The starting design was a nanobody of 120 residues, set against the antitoxin Xre from Yersinia enterocolitica.

Target sequence: MRAYHPTPATKTRALWREIGLPASRGTVLVDSIKMGFSVDVIDSIHLWASIPKAEILRATGIPSRSLTRRRTHDGRFTPEESERIARFVRVMDAAVDLFGGDKGKAITWMSTPIKGLGHRSPDSLLETETGALEVCDLIGRLEHGVFS

Starting nanobody: QVQLVESGGALVQPGGSLRLSCAASGFTDGSPFVSWYRQAPGKEREWVAAILWSSGRTSYEDSVKGRFTISRDDARNTVYLQMNSLKPEDTAVYYCARLQQTEEGHTRYWGQGTQVTVSS

Co-folded model of the target and the binder:
């Protein structure tokens, strides 16, 4: 356990801070979701992860024309859309942890068809809460030593 | 007091170069994401370029790719936009924008703008 470095409950995880989100959990995140995330968050995820913006929008169920319109009008995502973005980031963060902080491996894994997911990629399952739960459950199983 | 100050806007000839600066003060934690926007007279504001502070990775609007370069200076807490091969279509007021955590959640802050005019 000496190699394990637990994250304090109130500390914002580095990924969330790097993409401009105020917190990874807690009432600060809840309030930010209620206000709606800035449209810039999609761009920061794109730059952090090197994933095309269109792929991020598809994974979060947000039409690409909605992004263009909102950028022009200094807009924010709806609370529902912001929740889907937060869910995407949370799964991505968990995948990075799964690979020991290796962002490249985590992002590749997110886009790779996985046998345990019926040959679907993790990022194809994140439009729904049920799909995201399946990905989170898989990550949990891999963390318990099934993965070597 | 959070403040963004753009500078460097000027009148230049087509084909010329100009470097804009966006200096930030009053931010208590590192700004993760900084972007440039521009607004030509009678047109809507459009996104131009962005940089992720932690990695230095950048993204550009298609019409400026290869001509504009966004960069950062950690020591001065400043972001630059180097604009080369300027065209009349680049004439606009240029704004920097910075995403920051505040007591109100996360908020996009804007500078006052700096005028760039590309004309013979």
């Amino acid at each position: 356990m000496r190699a394990y470095h637990p994250t304090p409950a109130t500390k914002t995880r580095a990924l969330w801070r790097e993409i401009g989100l105020p917190a990874s959990r807690g009432t600060v995140l809840v309030d930010s979701i209620k206000m709606g995330f800035s449209v810039d968050v999609i761009d920061s995820i794109h730059l952090w992860a090197s994933i095309p913006k269109a792929e991020i929008l598809r994974a979060t169920g947000i039409p690409s024309r909605s992004l263009t319109r909102r950028r022009t009008h200094d807009g924010r995502f709806t609370p529902e859309e912001s929740e889907r973005i937060a869910r995407f980031v949370r799964v991505m963060d968990a995948a990075v942890d799964l690979f020991g902080g290796d962002k490249g491996k985590a992002i590749t894994w997110m886009s790779t068809p996985i046998k345990g997911l019926g040959h679907r990629s993790p990022d194809s399952l994140l439009e729904t809460e049920t799909g995201a739960l399946e990905v989170c459950d898989l990550i949990g199983r891999l963390e318990h030593g099934v993965f070597s | 007091q959070v403040q963004l100050v753009e500078s460097g806007g000027a009148l230049v000839q087509p084909g010329g170069s100009l470097r804009l600066s966006c200096a930030a003060s009053g931010f208590t934690d590192g700004s993760p994401f900084v972007s440039w926007y521009r607004q030509a007279p009678g047109k809507e504001r459009e996104w131009v370029a962005a940089i992720l502070w932690s990695s230095g990775r950048t993204s550009y609007e298609d019409s400026v790719k290869g001509r504009f370069t966004i960069s950062r200076d950690d020591a001065r807490n400043t972001v630059y936009l180097q604009m080369n091969s300027l065209k009349p279509e680049d004439t606009a007021v240029y704004y920097c924008a910075r995403l920051q955590q505040t007591e109100e959640g996360h908020t996009r802050y804007w500078g006052q703008g700096t005028q760039v005019t590309v004309s013979s």

All complexes were modelled, and all binding outcomes were predicted rather than measured. Numbering runs sequentially along each chain, without an antibody scheme.

The nanobody's first binding loop, CDR1, lay against target Glu18 and Gly20 and the helix bearing Asp40 and Leu47. CDR2 covered target Leu47 and Trp48, while CDR3 reached target Pro22, Ser38, Asp40 and Arg76. The framework touched target Asp40, Arg71 and Thr72. Each variant was made from, and compared with, the best design so far, called the template.

## Leu52Val

Valine replaced CDR2 Leu52, which rested against target Leu47 and Trp48. The binder was predicted to hold on far more loosely than the template. No reliable pose emerged, but the shorter, β-branched valine probably could not reach across this hydrophobic patch.

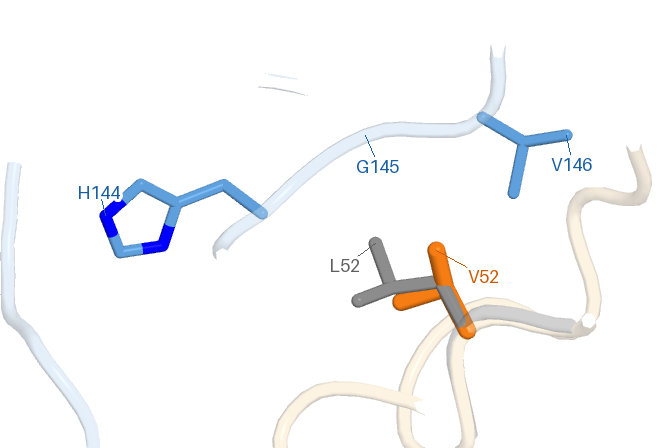
Leu52Val near target His144, Gly145 and Val146, with the old binder overlaid on the new pose (old side chain gray, new orange, target blue). Dashes in these pictures mark polar contacts in a single prediction; only those that persist from model to model count as bonds in the text.

## Gly105Ile and His106Gln

In CDR3, isoleucine replaced Gly105, which had no steady partner, and glutamine replaced His106, which touched target Phe37 and hydrogen-bonded with Ser38 and Arg76. Modelling suggested that this variant might well bind far less avidly. Its placement was uncertain. Isoleucine may have strained a turn that needed glycine's flexibility, although that replacement was not tested alone.

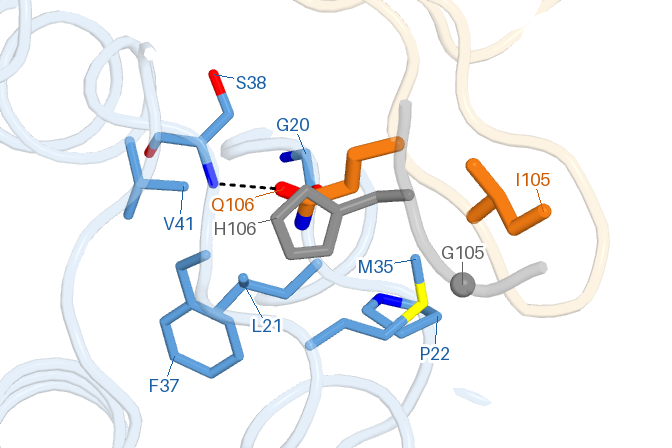
Gly105Ile and His106Gln with target Gly20, Met35, Phe37 and Ser38.

## Pro32Val and His106Gln

His106Gln, beside target Ser38, was next paired with valine at CDR1 Pro32, which lay on target Glu18 and Gly20. The modelled interface became neither stronger nor weaker, and the template stood. Val32 touched target Ile19 and Gly20, and Gln106 bonded to the backbone of Gly20 and Ser38. Losses elsewhere, including the bond from binder Tyr37 to target Asp40, may have offset these gains.

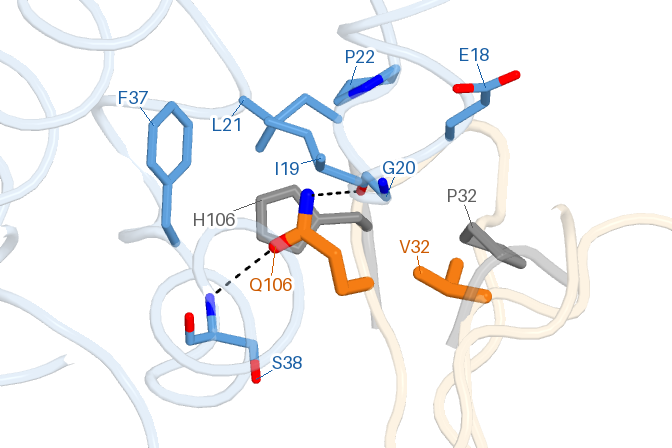
Pro32Val and His106Gln with target Glu18, Ile19, Gly20 and Ser38.

## His106Trp

Tryptophan took the place of His106 against target Phe37 and Ser38. Predicted binding came out far weaker than for the template. The nanobody found no convincing position, perhaps because the indole was too large for the space between the target's loops.

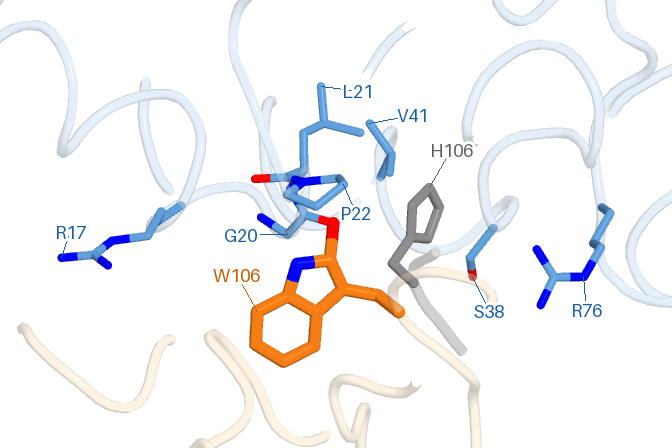
His106Trp with target Gly20, Pro22, Ser38 and Arg76.

## Thr58Val and Thr107Tyr

Binder Thr58 and Thr107, which only grazed target Leu47 and Arg76 respectively, became valine and tyrosine. In the model, the pair appeared to leave the nanobody worse at binding. Tyr107 reached target Met35, but binder Phe33, Trp47 and His106 parted from target Leu47, Arg71 and Phe37 respectively. A gain at the rim seemed to come at the expense of established packing.

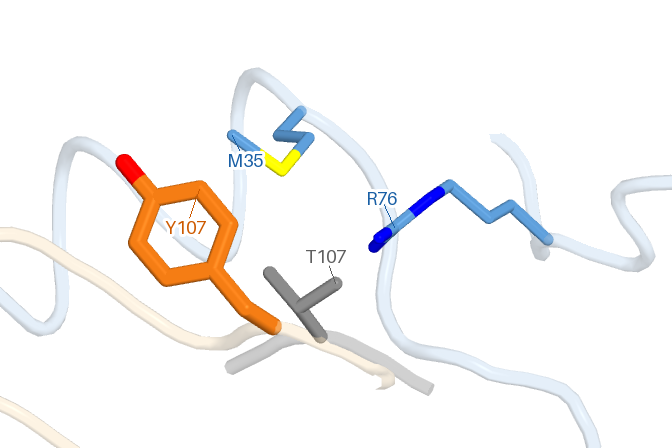
Thr107Tyr with target Met35 and Arg76.

## Phe33Leu

Leucine replaced CDR1 Phe33, whose ring spanned target Asp40, Asp43, Ser44 and Leu47. The binder was predicted to hold on more tightly, and this variant became the template. Leu33 touched only target Asp40, so added contact did not explain the gain. A smaller, more flexible side chain may have sat more easily against this largely polar helix face.

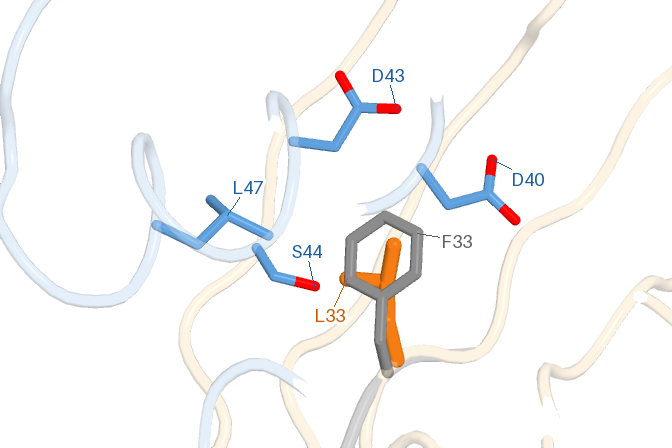
Phe33Leu with target Asp40, Asp43, Ser44 and Leu47.

## Ser54Arg, Arg57Tyr and Thr58Tyr

These replacements all fell in CDR2, where Ser54 touched target Glu18, Arg57 bonded to target Ser50 and the backbone of Leu47 and Trp48, and Thr58 brushed target Leu47. The variant was expected to bind much as before and was not kept. Arg54 formed a salt bridge with target Glu18 but approached the like-charged Arg17. Tyr57 covered target Leu47 and Trp48 and bonded to Lys103. The new attractions plausibly balanced the repulsion and lost bonds.

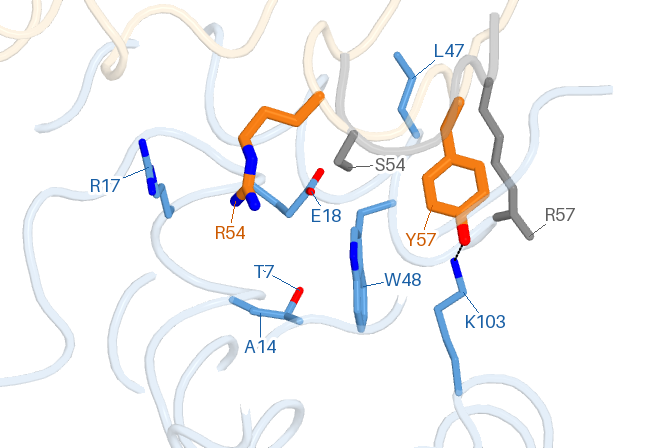
Ser54Arg and Arg57Tyr with target Arg17, Glu18, Leu47, Trp48 and Lys103.

## Pro32Tyr, Leu33His and Arg57Met

This variant altered Pro32, which lay along target Glu18 to Gly20, Leu33 on target Asp40, and Arg57, bonded around target Leu47. The computed interface became far weaker, with no dependable pose. Crowding in CDR1 was a possible cause, but this variant could not separate the three effects.

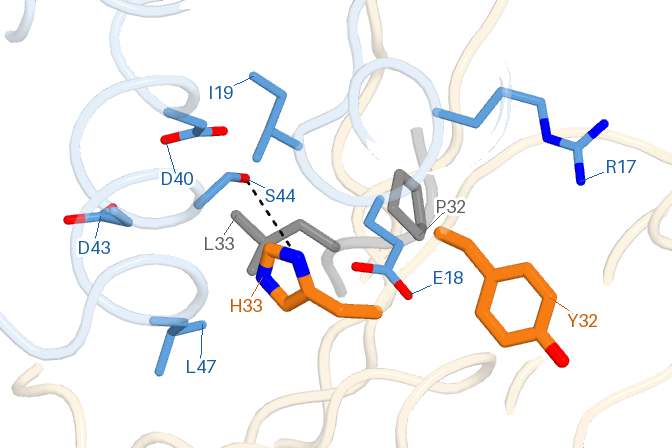
Pro32Tyr and Leu33His with target Glu18, Ile19, Asp40 and Ser44.

## Arg57Tyr and His106Trp

Tyrosine replaced Arg57 beside target Leu47, and tryptophan replaced His106 beside target Ser38. Predicted binding came out far weaker than for the template, and the complex was poorly defined. Suspicion fell on the tryptophan, which had done similar harm alone.

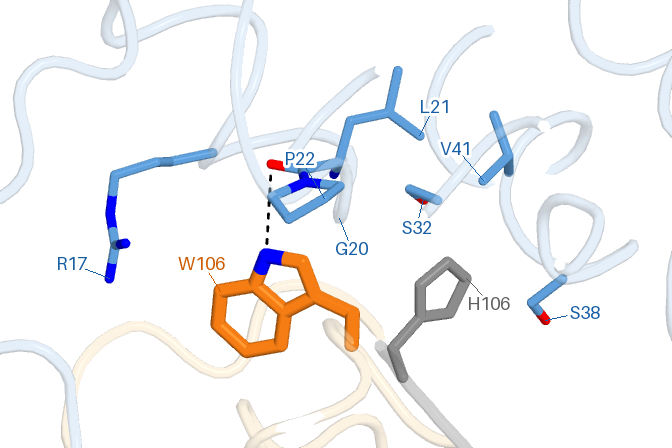
His106Trp with target Gly20, Pro22, Ser38 and Val41.

## Leu33His

Leu33, resting on target Asp40, was changed to histidine by itself. In the model, this appeared to leave the nanobody far worse at binding. No trustworthy contacts could be read. Since leucine and phenylalanine both fared better, the cost of burying a polar ring probably outweighed any pairing with the nearby aspartates.

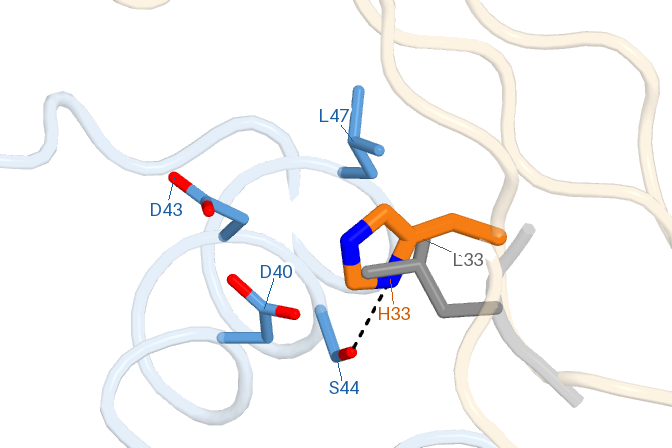
Leu33His with target Asp40, Asp43, Ser44 and Leu47.

## Leu52Arg and Arg57Tyr

Arginine replaced Leu52, then against target Ser44, Leu47 and Trp48, and tyrosine replaced Arg57 at the end of the same target helix. The binder was predicted to hold on far more loosely than the template, and its pose was unresolved. Tyr57 had been tolerated in another combination, so a charge on the hydrophobic patch was the likelier cause.

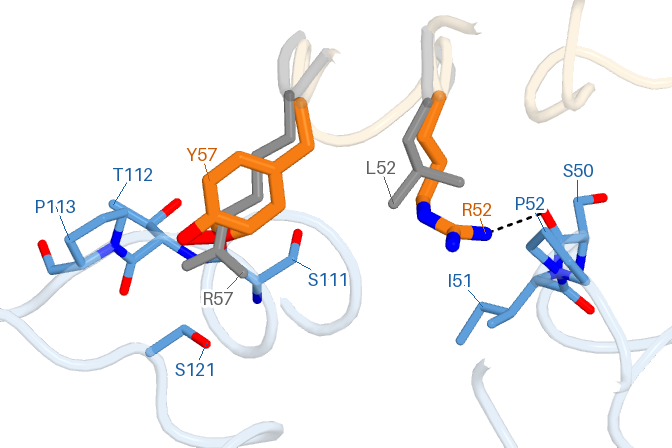
Leu52Arg and Arg57Tyr near target Ser50, Ile51, Pro52 and Pro113, with the old binder overlaid on the new pose.

## Arg108Ile

Isoleucine replaced CDR3 Arg108, which bonded to target Ser38 and formed a salt bridge with Asp40. Modelling suggested that the variant might well bind far less avidly. It had no settled placement, presumably because a short hydrocarbon side chain could not compensate the aspartate's charge within the interface.

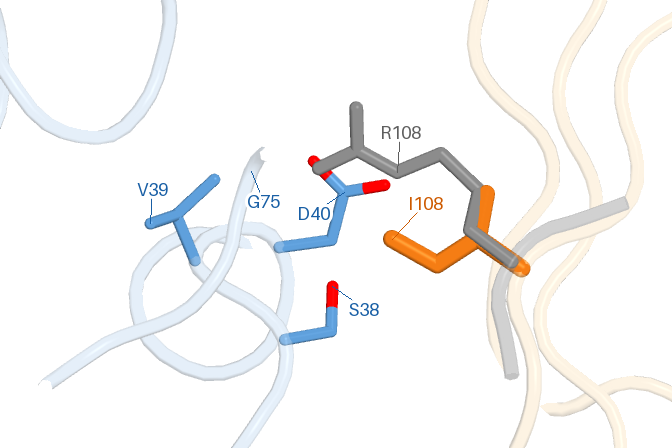
Arg108Ile with target Ser38, Val39, Asp40 and Gly75.

## His106Gln

Glutamine alone now replaced His106, which still met target Phe37, Ser38 and Arg76. The modelled interface became stronger, and the replacement joined Leu33 in the template. Gln106 kept the bonds to target Ser38 and Arg76 and added one to the backbone of Gly20, although binder Arg108 lost its bond to target Ser38. The flexible amide seemed suited to bridging the two target loops. Its earlier neutral showing had come alongside Val32 and Phe33, suggesting that context mattered.

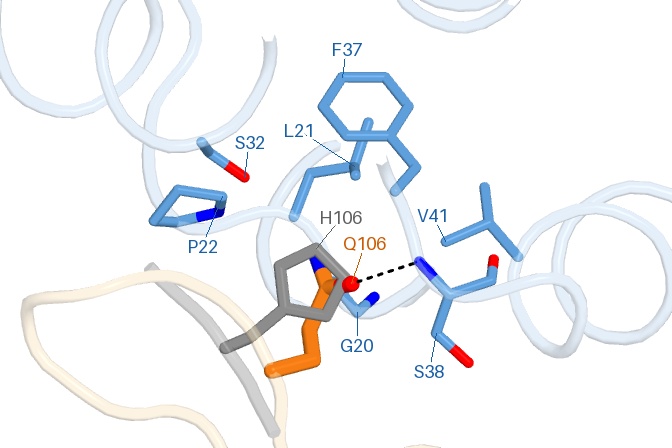
His106Gln with target Gly20, Phe37 and Ser38.

## Pro32Val, Ser55Asn and Glu104Gly

Of the binder residues replaced here, Pro32 lay on target Ile19 and Gly20, Ser55 had no steady partner, and Glu104 skimmed target Met35. Predicted binding came out stronger, and all three replacements were carried forward. Val32 kept proline's contacts, Asn55 bonded to the backbone of target Leu47, and Gly104 made no lasting contact. The new bond or a freer CDR3 may have helped, but no single replacement could be credited.

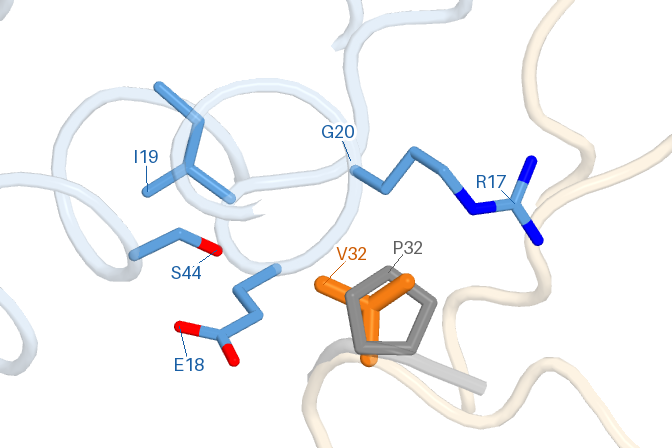
Pro32Val with target Glu18, Ile19 and Gly20.

## Gln101Leu and Thr102Glu

In CDR3, Gln101, which touched target Arg17, became leucine, and Thr102, without a regular contact, became glutamate. In the model, the pair appeared to leave the nanobody better at binding, and both entered the template. Leu101 spread across target Arg17, Gly20, Leu21 and Pro22, while binder Gln106 renewed its bond to target Gly20. Glu102 remained unengaged, making nonpolar packing a plausible explanation, though neither replacement was isolated.

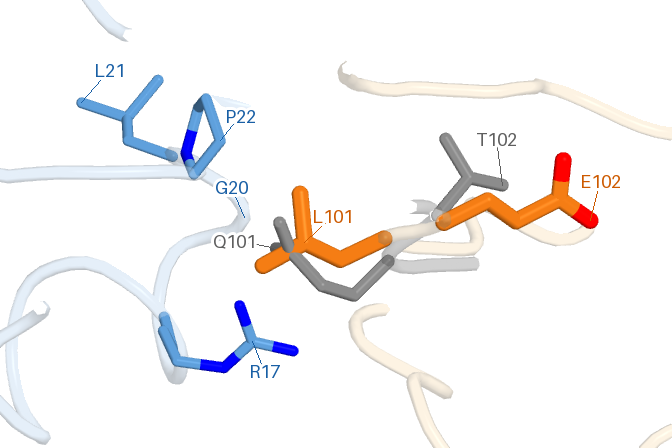
Gln101Leu and Thr102Glu with target Arg17, Gly20, Leu21 and Pro22.

## Val32Leu and Leu99Ile

Leucine replaced Val32, on target Ile19 and Gly20, and isoleucine replaced CDR3 Leu99, by then on target Asp40. The binder was predicted to hold on more loosely than the template. Both positions kept their partners, and target Glu18 gained contact with binder Leu32 while losing binder Ser54. These small shifts did not explain the decline.

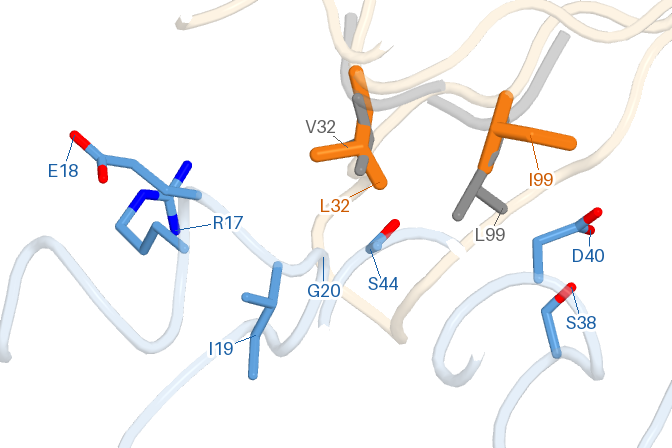
Val32Leu and Leu99Ile with target Glu18, Ile19, Gly20 and Asp40.

## Arg57Ser and Leu99Tyr

Serine replaced Arg57, bonded to target Leu47 and Ser50, and tyrosine replaced Leu99 on target Asp40. The variant was expected to bind about as avidly as before and was set aside. Tyr99 reached target Ser38 and bonded to the backbone of Gly20, while Ser57 merely touched target Leu47. Binder Leu33 and Asn55 lost contacts, so gains and losses may have cancelled.

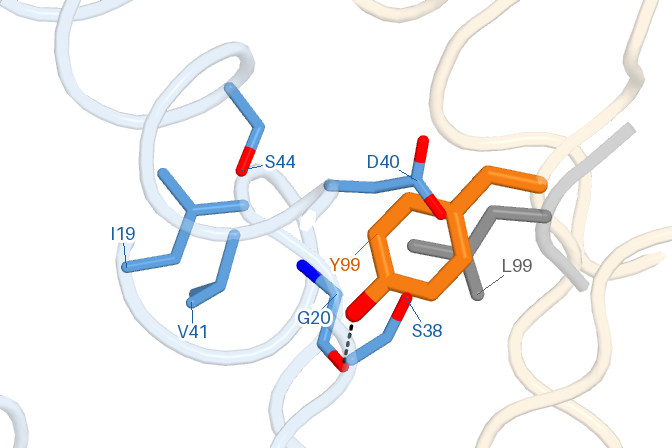
Leu99Tyr with target Gly20, Ser38 and Asp40.

## Arg57Ser

Serine alone replaced Arg57 beside target Leu47 and Ser50. Predicted binding came out about equal, leaving the template unchanged. The hydrogen bonds from binder positions 55 and 57 disappeared, but binder Ser59 and Tyr37 bonded to target His46 and Arg71 respectively. This edge of the interface apparently accepted alternative polar contacts.

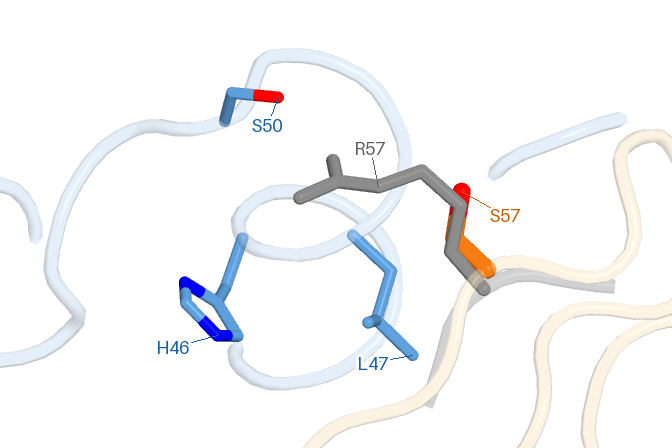
Arg57Ser with target His46, Leu47 and Ser50.

## The resulting nanobody

The best design carried Pro32Val, Phe33Leu, Ser55Asn, Gln101Leu, Thr102Glu, Glu104Gly and His106Gln. It was predicted to bind far better than the start, through a confidently modelled interface.

Final sequence: QVQLVESGGALVQPGGSLRLSCAASGFTDGSVLVSWYRQAPGKEREWVAAILWSNGRTSYEDSVKGRFTISRDDARNTVYLQMNSLKPEDTAVYYCARLQLEEGGQTRYWGQGTQVTVSS

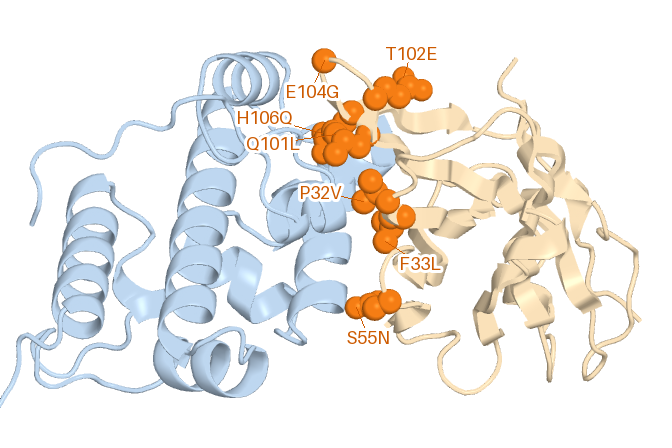
The final complex, with the target pale blue, the binder pale orange and the changed side chains as orange spheres.

The predictions favored an interface carried by binder positions 33, 52, 106 and 108. Leucine suited position 33 beside target Asp40 and position 52 over target Leu47 and Trp48. Glutamine at 106 bridged the backbone of target Gly20 and Ser38, and arginine at 108 paired with target Asp40. Valine at 32 and leucine at 101 along the target's Gly20 loop, and a hydrogen-bonding asparagine at 55, were favored as parts of combinations. Position 57 was comparatively permissive.

The models argued against shortening or charging binder residue 52, placing histidine at 33 or tryptophan at 106, and removing the charge at 108. Less certainly, they disfavored bulk at 105 and 107. Overall, they rewarded side chains of fitting size and polarity more consistently than added contact.